User: I have an 86-residue minibinder and its target, a barstar (barnase inhibitor) domain-containing protein from Alphaproteobacteria. How does the starting design sit?

Target: MFSDALNLNGVDWPLLQNGAVNLFKNLTYFVDTQTDLKTAGYEVGYVDCHSGIKAFCAQLSDILNWSEQFGYDEWSGNLDALDDAFCTYPFSESGKSVLAFEAFDQIVNEDAYFASGILDVIERSSRNHLLFSRRLIALVQTNDPGYSCENIGGRSANWNPKEWFQADRF

Starting binder: DLEELLREARKVLEIAEILLKIAREAGLDSEEMELIFFFLYRYANQAIERQFQRAYRENPDEARRYIARFQTIKERFEELMREIRA

In silico complex, binder last:
């Protein structure tokens, strides 16, 4: 019998159980989910993707404490180096972090290979951290209602159930 | 094939309704039933959602004509989940 400690009524288990990369289009759902996770003790790392890949990398580098972790300048966008950074992800005391990417379709449109690589690194690292009682979730807001990203960490990016079959998403 | 996908979605909902009846008759408590239903809801509906997304990418106008029917099935699933919690 699973206990209430599995927290089926909580917001986070549904966002981790079948993959940690969660898709949204509706900004209210995206923001409300961040708020719910913050209330549950998650540290939120927000990135505004509207200014493209260069600005995305700078913002993510700050969230990852890149210079403190590796003793050199900010992350340049190299995916192999990113994998190392996520392996040593700088969790707060809570051990629970959420990354929130707004307008991620801008990154996909600029470089789809880079975009999928980001999500692949996040999914793989999230699974590994879960083994050590650390929780890493990605909330990915996109303005492309049909966005699909498969084969990330052996899983797919999943549309949040609130987005399923919603007329205003399409 | 959106019609075939819709038939699959209806079958999944029908199975869910039958499983709820069986679980209640077997004396499962709300937590046990919620766990079973959560797995059924997430796995089956996620697979249907993925196929719907593929259909949308191929023909957005056709897929839009089906949204209300898929949404009705999803809403019935959500009602069943609320009944378990009540």
């Amino acid at each position: 019998m699973f206990s209430d400690a599995l927290n089926l009524n909580g917001v986070d288990w549904p966002l981790l159980q079948n993959g940690a990369v969660n898709l949204f289009k509706n900004l209210t759902y995206f923001v409300d989910t961040q708020t719910d996770l913050k209330t549950a003790g998650y540290e939120v790392g927000y990135v505004d993707c509207h200014s493209g890949i260069k600005a995305f990398c700078a913002q993510l580098s700050d969230i990852l404490n890149w210079s403190e972790q590796f003793g050199y300048d900010e992350w340049s966008g190299n995916l192999d180096a990113l994998d190392d950074a996520f392996c040593t992800y700088p969790f707060s005391e809570s051990g629970k972090s959420v990354l929130a990417f707004e307008a991620f379709d801008q990154i996909v449109n600029e470089d789809a290979y880079f975009a999928s690589g980001i999500l692949d690194v996040i999914e793989r690292s999230s699974r590994n951290h879960l083994l050590f009682s650390r929780r890493l979730i990605a909330l990915v807001q996109t303005n492309d209602p049909g966005y699909s990203c498969e084969n990330i960490g052996g899983r797919s990016a999943n549309w949040n159930p609130k987005e399923w079959f919603q007329a205003d998403r399409f | 094939d959106l019609e075939e996908l819709l038939r699959e979605a209806r079958k999944v909902l029908e199975i869910a309704e039958i499983l709820l009846k069986i679980a209640r008759e077997a004396g499962l408590d709300s937590e046990e039933m919620e766990l079973i239903f959560f797995f059924l809801y997430r796995y089956a509906n996620q697979a249907i959602e993925r196929q719907f997304q593929r259909a949308y990418r191929e023909n957005p106008d056709e897929a839009r004509r089906y949204i209300a029917r898929f949404q009705t099935i999803k809403e019935r699933f959500e009602e069943l989940m609320r009944e378990i919690r009540a």

Expert: Its second and third helices lie against a site made mostly of loops. Binder Tyr41, Asn45, Gln46, Glu49 and Lys74 surround target Trp164, while binder Phe52, Ile67 and Phe70 gather around target Phe165. Binder Glu49 also forms a salt bridge with target Arg169. All structures here, and all verdicts on whether binding rises, falls or holds, are computed rather than measured.

User: Is the binder mutation Phe70Tyr predicted to be better, worse or the same for binding?

Expert: About the same. Either ring rests against target Phe165 from the third helix, and the added hydroxyl finds no partner on the target. The start remains the working design.

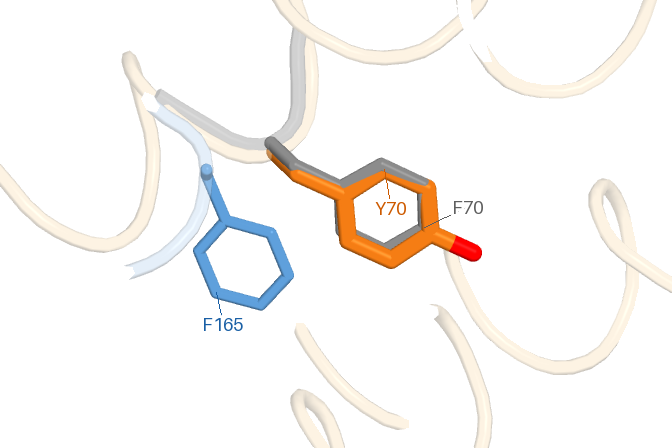
Phe70Tyr beside target Phe165, with the old side chain gray, the new one orange and the target's residues blue. Each close-up shows one of several predicted models, with close polar atoms joined by dashes; a bond that most other predictions lack is treated as absent in the text.

User: Is Gln71Val likely to make the binder stickier?

Expert: No, likely less sticky. Gln71 only grazes target Phe165 and Gln166, yet with valine the complex cannot be placed reliably. Such light contacts don't explain the loss, though valine's branching may suit the helix poorly. Gln71 stays.

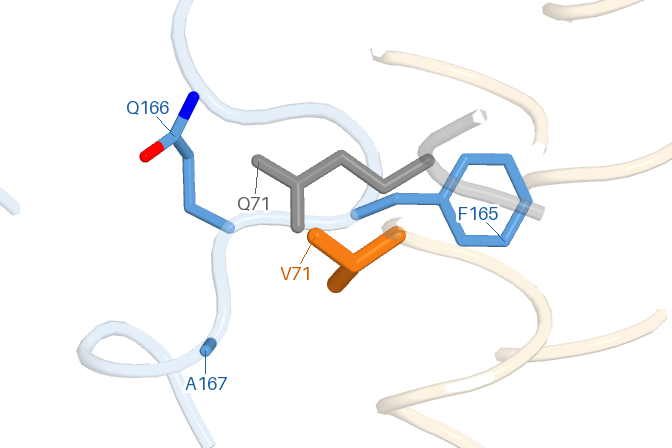
Gln71Val near target Phe165, Gln166 and Ala167.

User: Should I expect Glu49Ala to leave binding intact, or change it?

Expert: Expect a large change for the worse. Glu49, in the second helix, lies against target Trp164 and pairs with target Arg169. Alanine offers neither that reach nor a polar group, and no dependable binding arrangement emerges, so it is unclear which loss matters. The mutation is dropped.

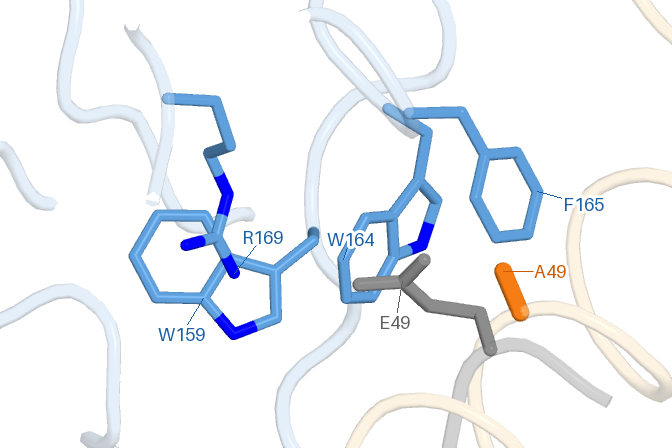
Glu49Ala with target Trp159, Trp164, Phe165 and Arg169.

User: Would Gln46Leu/Glu49Asp lose grip on the target?

Expert: Yes, its predicted grip loosens. Leu46 still touches target Asn18, Asn158 and Trp164, but cannot make glutamine's hydrogen bonds to the two asparagines. Asp49 keeps the salt bridge and adds contact with target Phe165. Either mutation could be responsible, and neither is kept.

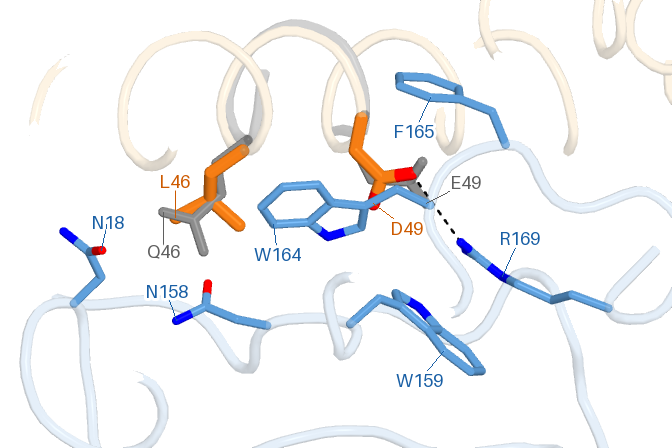
Gln46Leu/Glu49Asp with target Asn18, Asn158, Trp164, Phe165 and Arg169.

User: Might Arg42Tyr/Ile67Leu be expected to bind more poorly?

Expert: No, it should bind better. Arg42 touches target Pro14 and Pro161 and hydrogen-bonds to the Pro14 backbone, whereas Tyr42 keeps only the Pro161 contact. Leu67 stays against target Phe165 and Phe170 but leaves Ala167, and binder Phe38 gains target Trp13. Aromatic rings stack well on proline, which may help, but the credit can't be divided. This pair enters the working design.

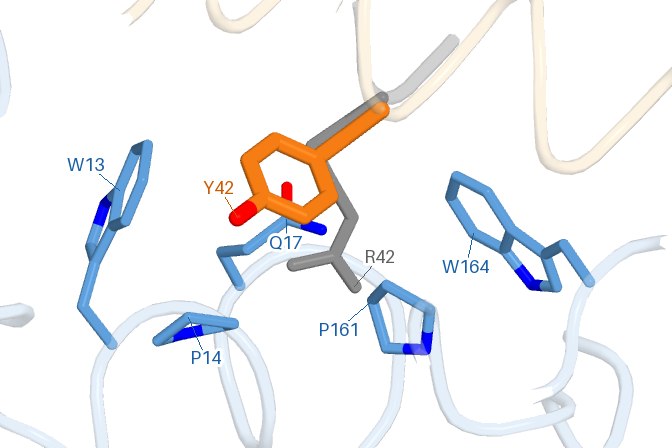
Arg42Tyr among target Trp13, Pro14, Pro161 and Trp164.

User: How does Arg50Leu/Leu67Trp compare with that in predicted binding?

Expert: Much worse. Leu50 gives up arginine's hydrogen bond to target Asn158 and merely brushes Glu150. Trp67 keeps target Phe165 and Phe170, reaches Arg169 and bonds to the Gln166 backbone, but binder Arg64 loses its bond to the target Phe170 backbone. Contacts also shift far away, suggesting that the bulky ring may nudge the whole binder, although the lost Arg50 bond could matter too. Both are dropped.

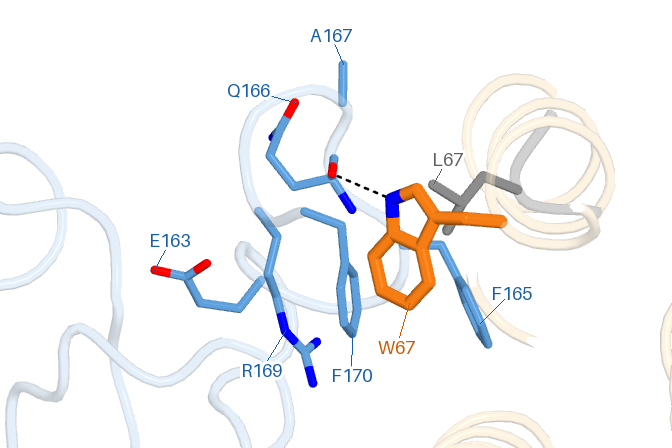
Leu67Trp with target Phe165, Gln166, Arg169 and Phe170.

User: Is Phe38Met likely to make it stickier?

Expert: No, binding is likely unchanged. Methionine takes over the contact with target Trp13, while binder Leu35 slips off target Phe2. A flexible hydrophobic side chain seems to serve as well as a ring here. Phe38 stays.

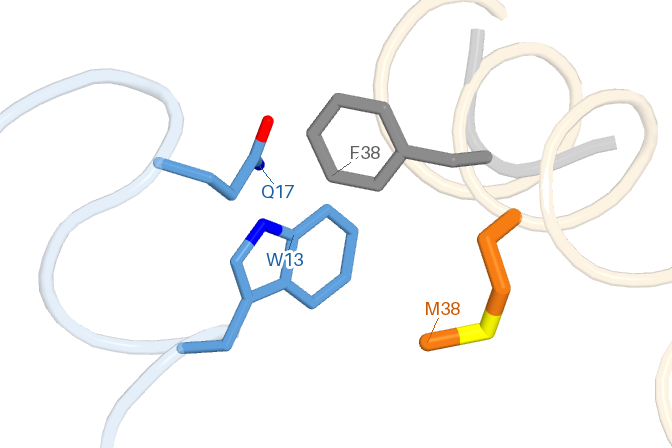
Phe38Met beside target Trp13 and Gln17.

User: Should I expect Tyr41Ile/Tyr43His to preserve binding or change it?

Expert: Expect a change for the better. Ile41 gives up tyrosine's contact with target Trp164 and has no lasting partner, and binder Leu35 leaves target Phe2. His43 keeps tyrosine's contact with target Asn18 and adds a hydrogen bond to Gln17. A compact polar ring plausibly suits those amides, though neither mutation is tested alone. Both join the working design.

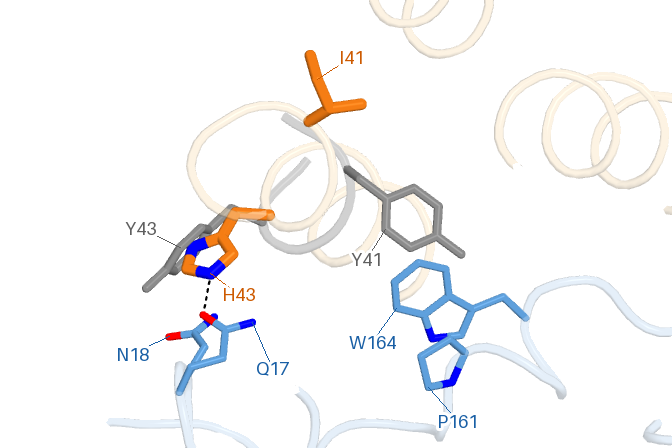
Tyr41Ile/Tyr43His with target Gln17, Asn18, Pro161 and Trp164.

User: Would Glu49Ser loosen its grip?

Expert: No, its predicted grip tightens. The salt bridge to target Arg169 disappears, and serine nestles against target Trp164 and Phe165. Binder Tyr42 and Gln53 gain hydrogen bonds to the backbones of target Pro14 and Pro145, respectively, while binder Lys74 loses its bond to the Trp164 backbone.

A small, uncharged polar residue may let the helix settle better. Size alone seems insufficient, since alanine fared badly, albeit in the starting design. The hydroxyl may matter, but it shows no hydrogen bond to the target. Ser49 is carried forward.

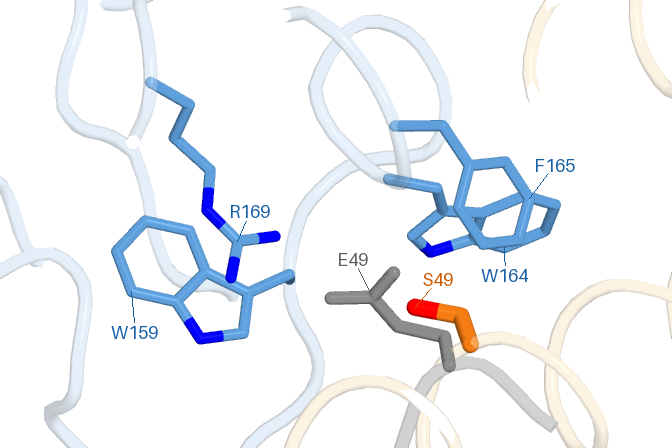
Glu49Ser with target Trp159, Trp164, Phe165 and Arg169.

User: Might Phe39Ile be expected to weaken binding?

Expert: No, binding should be similar. Phe39 leans on target Phe2, whereas isoleucine only skims target Trp13. Binder Ile48 and Leu67 also lose touch with target Phe165 and Ala167, respectively. The ring pairing with Phe2 appears dispensable, but with no gain, Phe39 stays.

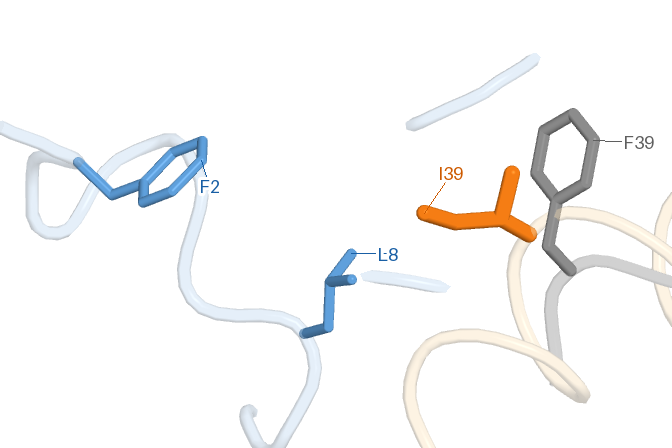
Phe39Ile near target Phe2 and Leu8.

User: Is Ser49Asp predicted to be better, worse or the same?

Expert: Far worse. Aspartate still touches target Trp164 and Phe165, restores the Arg169 salt bridge and adds a bond to the Phe165 backbone. Binder Gln53 and Lys74 gain bonds too, but the Tyr42 and Gln53 backbone bonds that came with serine vanish. Burying a short, charged side chain beside aromatic rings may cost more than the salt bridge repays. Ser49 stays.

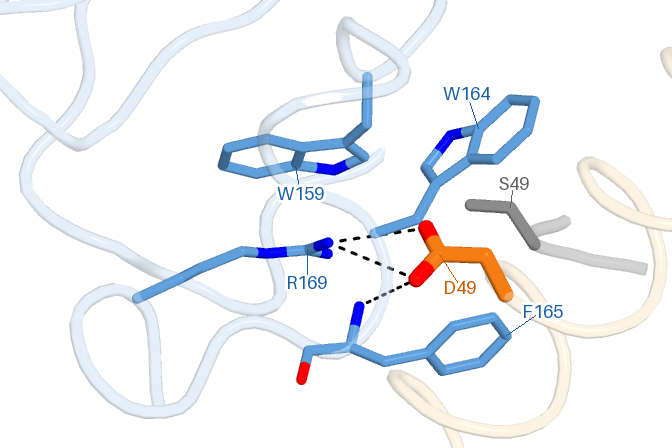
Ser49Asp with target Trp159, Trp164, Phe165 and Arg169.

User: Is Gln46Gly likely to add stickiness?

Expert: No, it is likely less sticky. Gln46 hydrogen-bonds to target Asn18 and lies against Trp164, which glycine scarcely reaches. Binder His43 picks up a bond to Asn18, apparently without making up the difference. Like the earlier leucine, glycine lacks the amide, and it may also destabilize the helix. Gln46 stays.

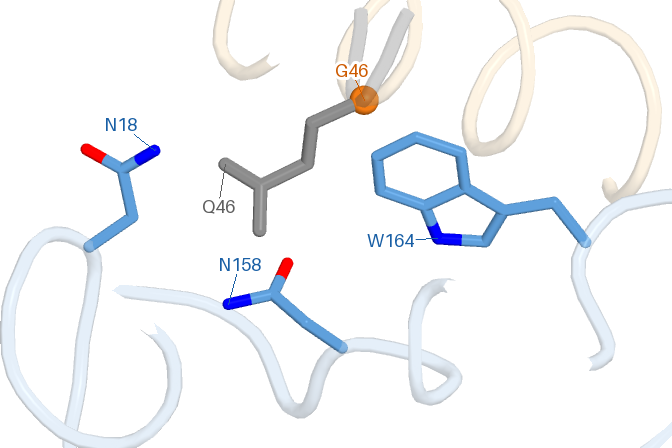
Gln46Gly with target Asn18, Asn158 and Trp164.

User: Should I expect Leu35Asp to change binding?

Expert: Expect it to stay about intact. Leu35 touches target Phe2, while aspartate just brushes target Asn9. Binder Phe39 gains target Gln17, and binder Arg57 loses a bond to the target Gly146 backbone. This edge of the interface probably leaves a charge exposed to water. The working design is unchanged.

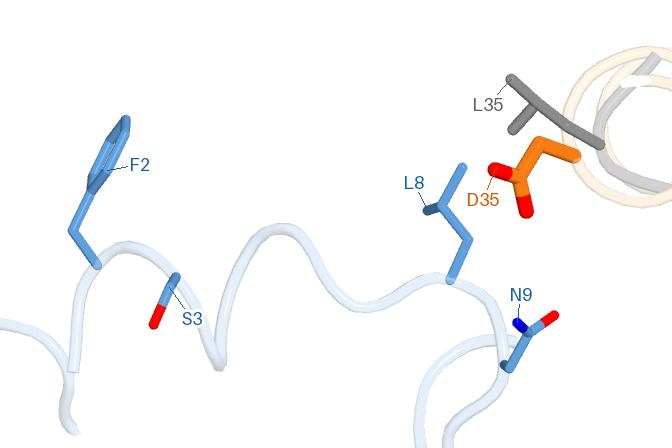
Leu35Asp near target Phe2, Ser3, Leu8 and Asn9.

User: Would Gln46Gly/Ser49Asp lose grip?

Expert: Yes, its predicted grip loosens greatly. Gly46 again forfeits the bond to target Asn18 and most contact with Trp164, while Asp49 again engages target Arg169 and the Phe165 backbone. Each is unfavorable alone, and the room glycine frees does not appear to rescue aspartate. Neither is kept.

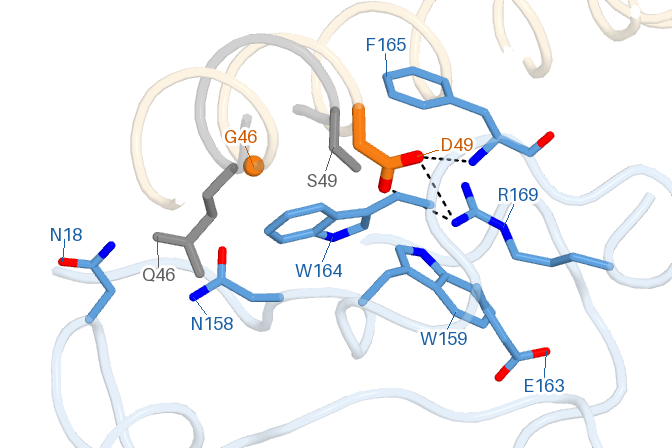
Gln46Gly/Ser49Asp with target Asn18, Asn158, Trp164, Phe165 and Arg169.

User: Might His43Thr/Arg64Tyr be expected to bind more poorly?

Expert: Yes, much poorer binding is expected. His43 bonds to target Gln17, and Arg64 to the target Phe170 backbone, on opposite sides of the site. Threonine may be too short and tyrosine a poor substitute for arginine's charged tip, but the modelled complex is too uncertain to show new contacts or assign blame. Both are dropped.

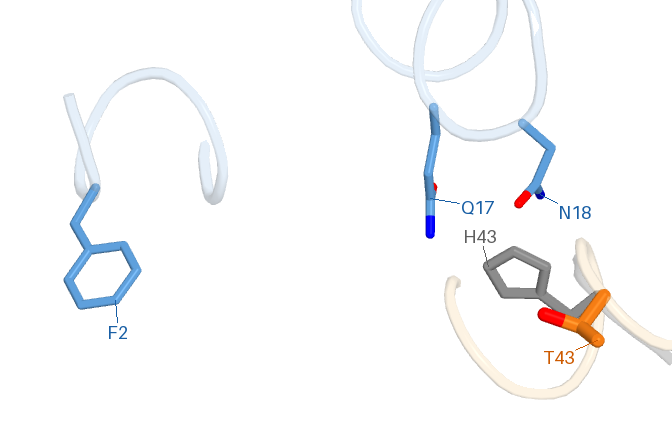
His43Thr near target Phe2, Gln17 and Asn18.

User: Is Ile41Phe/Ser49Asp better, worse or the same in the predictions?

Expert: Worse. Like isoleucine, Phe41 has no consistent contact with the target. Asp49 regains the salt bridge to target Arg169, while binder Tyr42 and Gln53 again lose their bonds to the target Pro14 and Pro145 backbones. The drop is smaller than with Ser49Asp alone, which the contacts at position 41 don't explain. The working design stands.

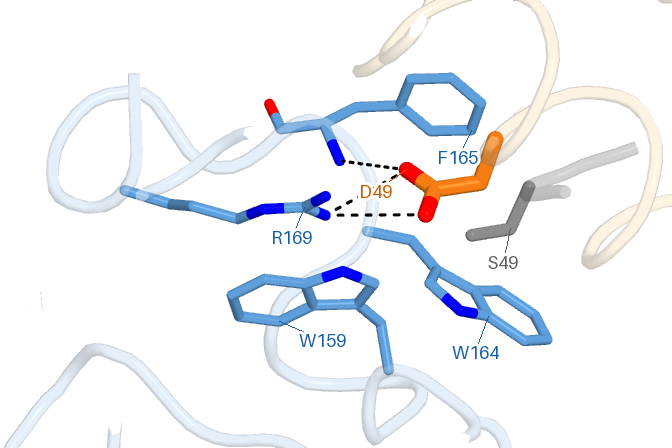
Ser49Asp beside target Trp159, Trp164, Phe165 and Arg169.

User: Which design comes out best overall?

Expert: The one carrying Tyr41Ile/Arg42Tyr/Tyr43His/Glu49Ser/Ile67Leu. It is predicted to bind far better than the start, with a confidently modelled interface.

Final binder: DLEELLREARKVLEIAEILLKIAREAGLDSEEMELIFFFLIYHANQAISRQFQRAYRENPDEARRYLARFQTIKERFEELMREIRA

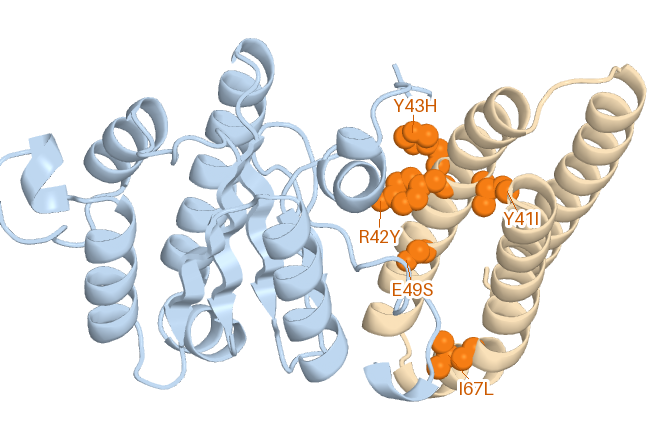
The whole final complex, with the target pale blue, the binder pale orange and side chains that differ from the start as orange spheres.

User: So what does this target want from a binder?

Expert: The predictions favor close cover of target Trp164, Phe165 and Phe170, surrounded by hydrogen bonds. In the binder, that means serine at 49, the glutamine amide at 46 and glutamine at 71. Tyr42 against the target prolines, His43 beside target Gln17 and a medium-sized hydrophobic Leu67 also fit, although each arrived with another mutation, as did Ile41, which makes no lasting contact.

Binder Phe52, Gln53, Tyr56 and Lys74 make central contacts but are untested, and Arg50 and Arg64 seem worth keeping for their hydrogen bonds. Positions 35, 38, 39 and 70 tolerate the substitutions tried.

The predictions disfavor aspartate or alanine at 49, glycine at 46 and valine at 71, and less certainly leucine at 46 and tryptophan at 67. They also argue against chasing the salt bridge to target Arg169, since the design with the best predicted binding leaves position 49 uncharged.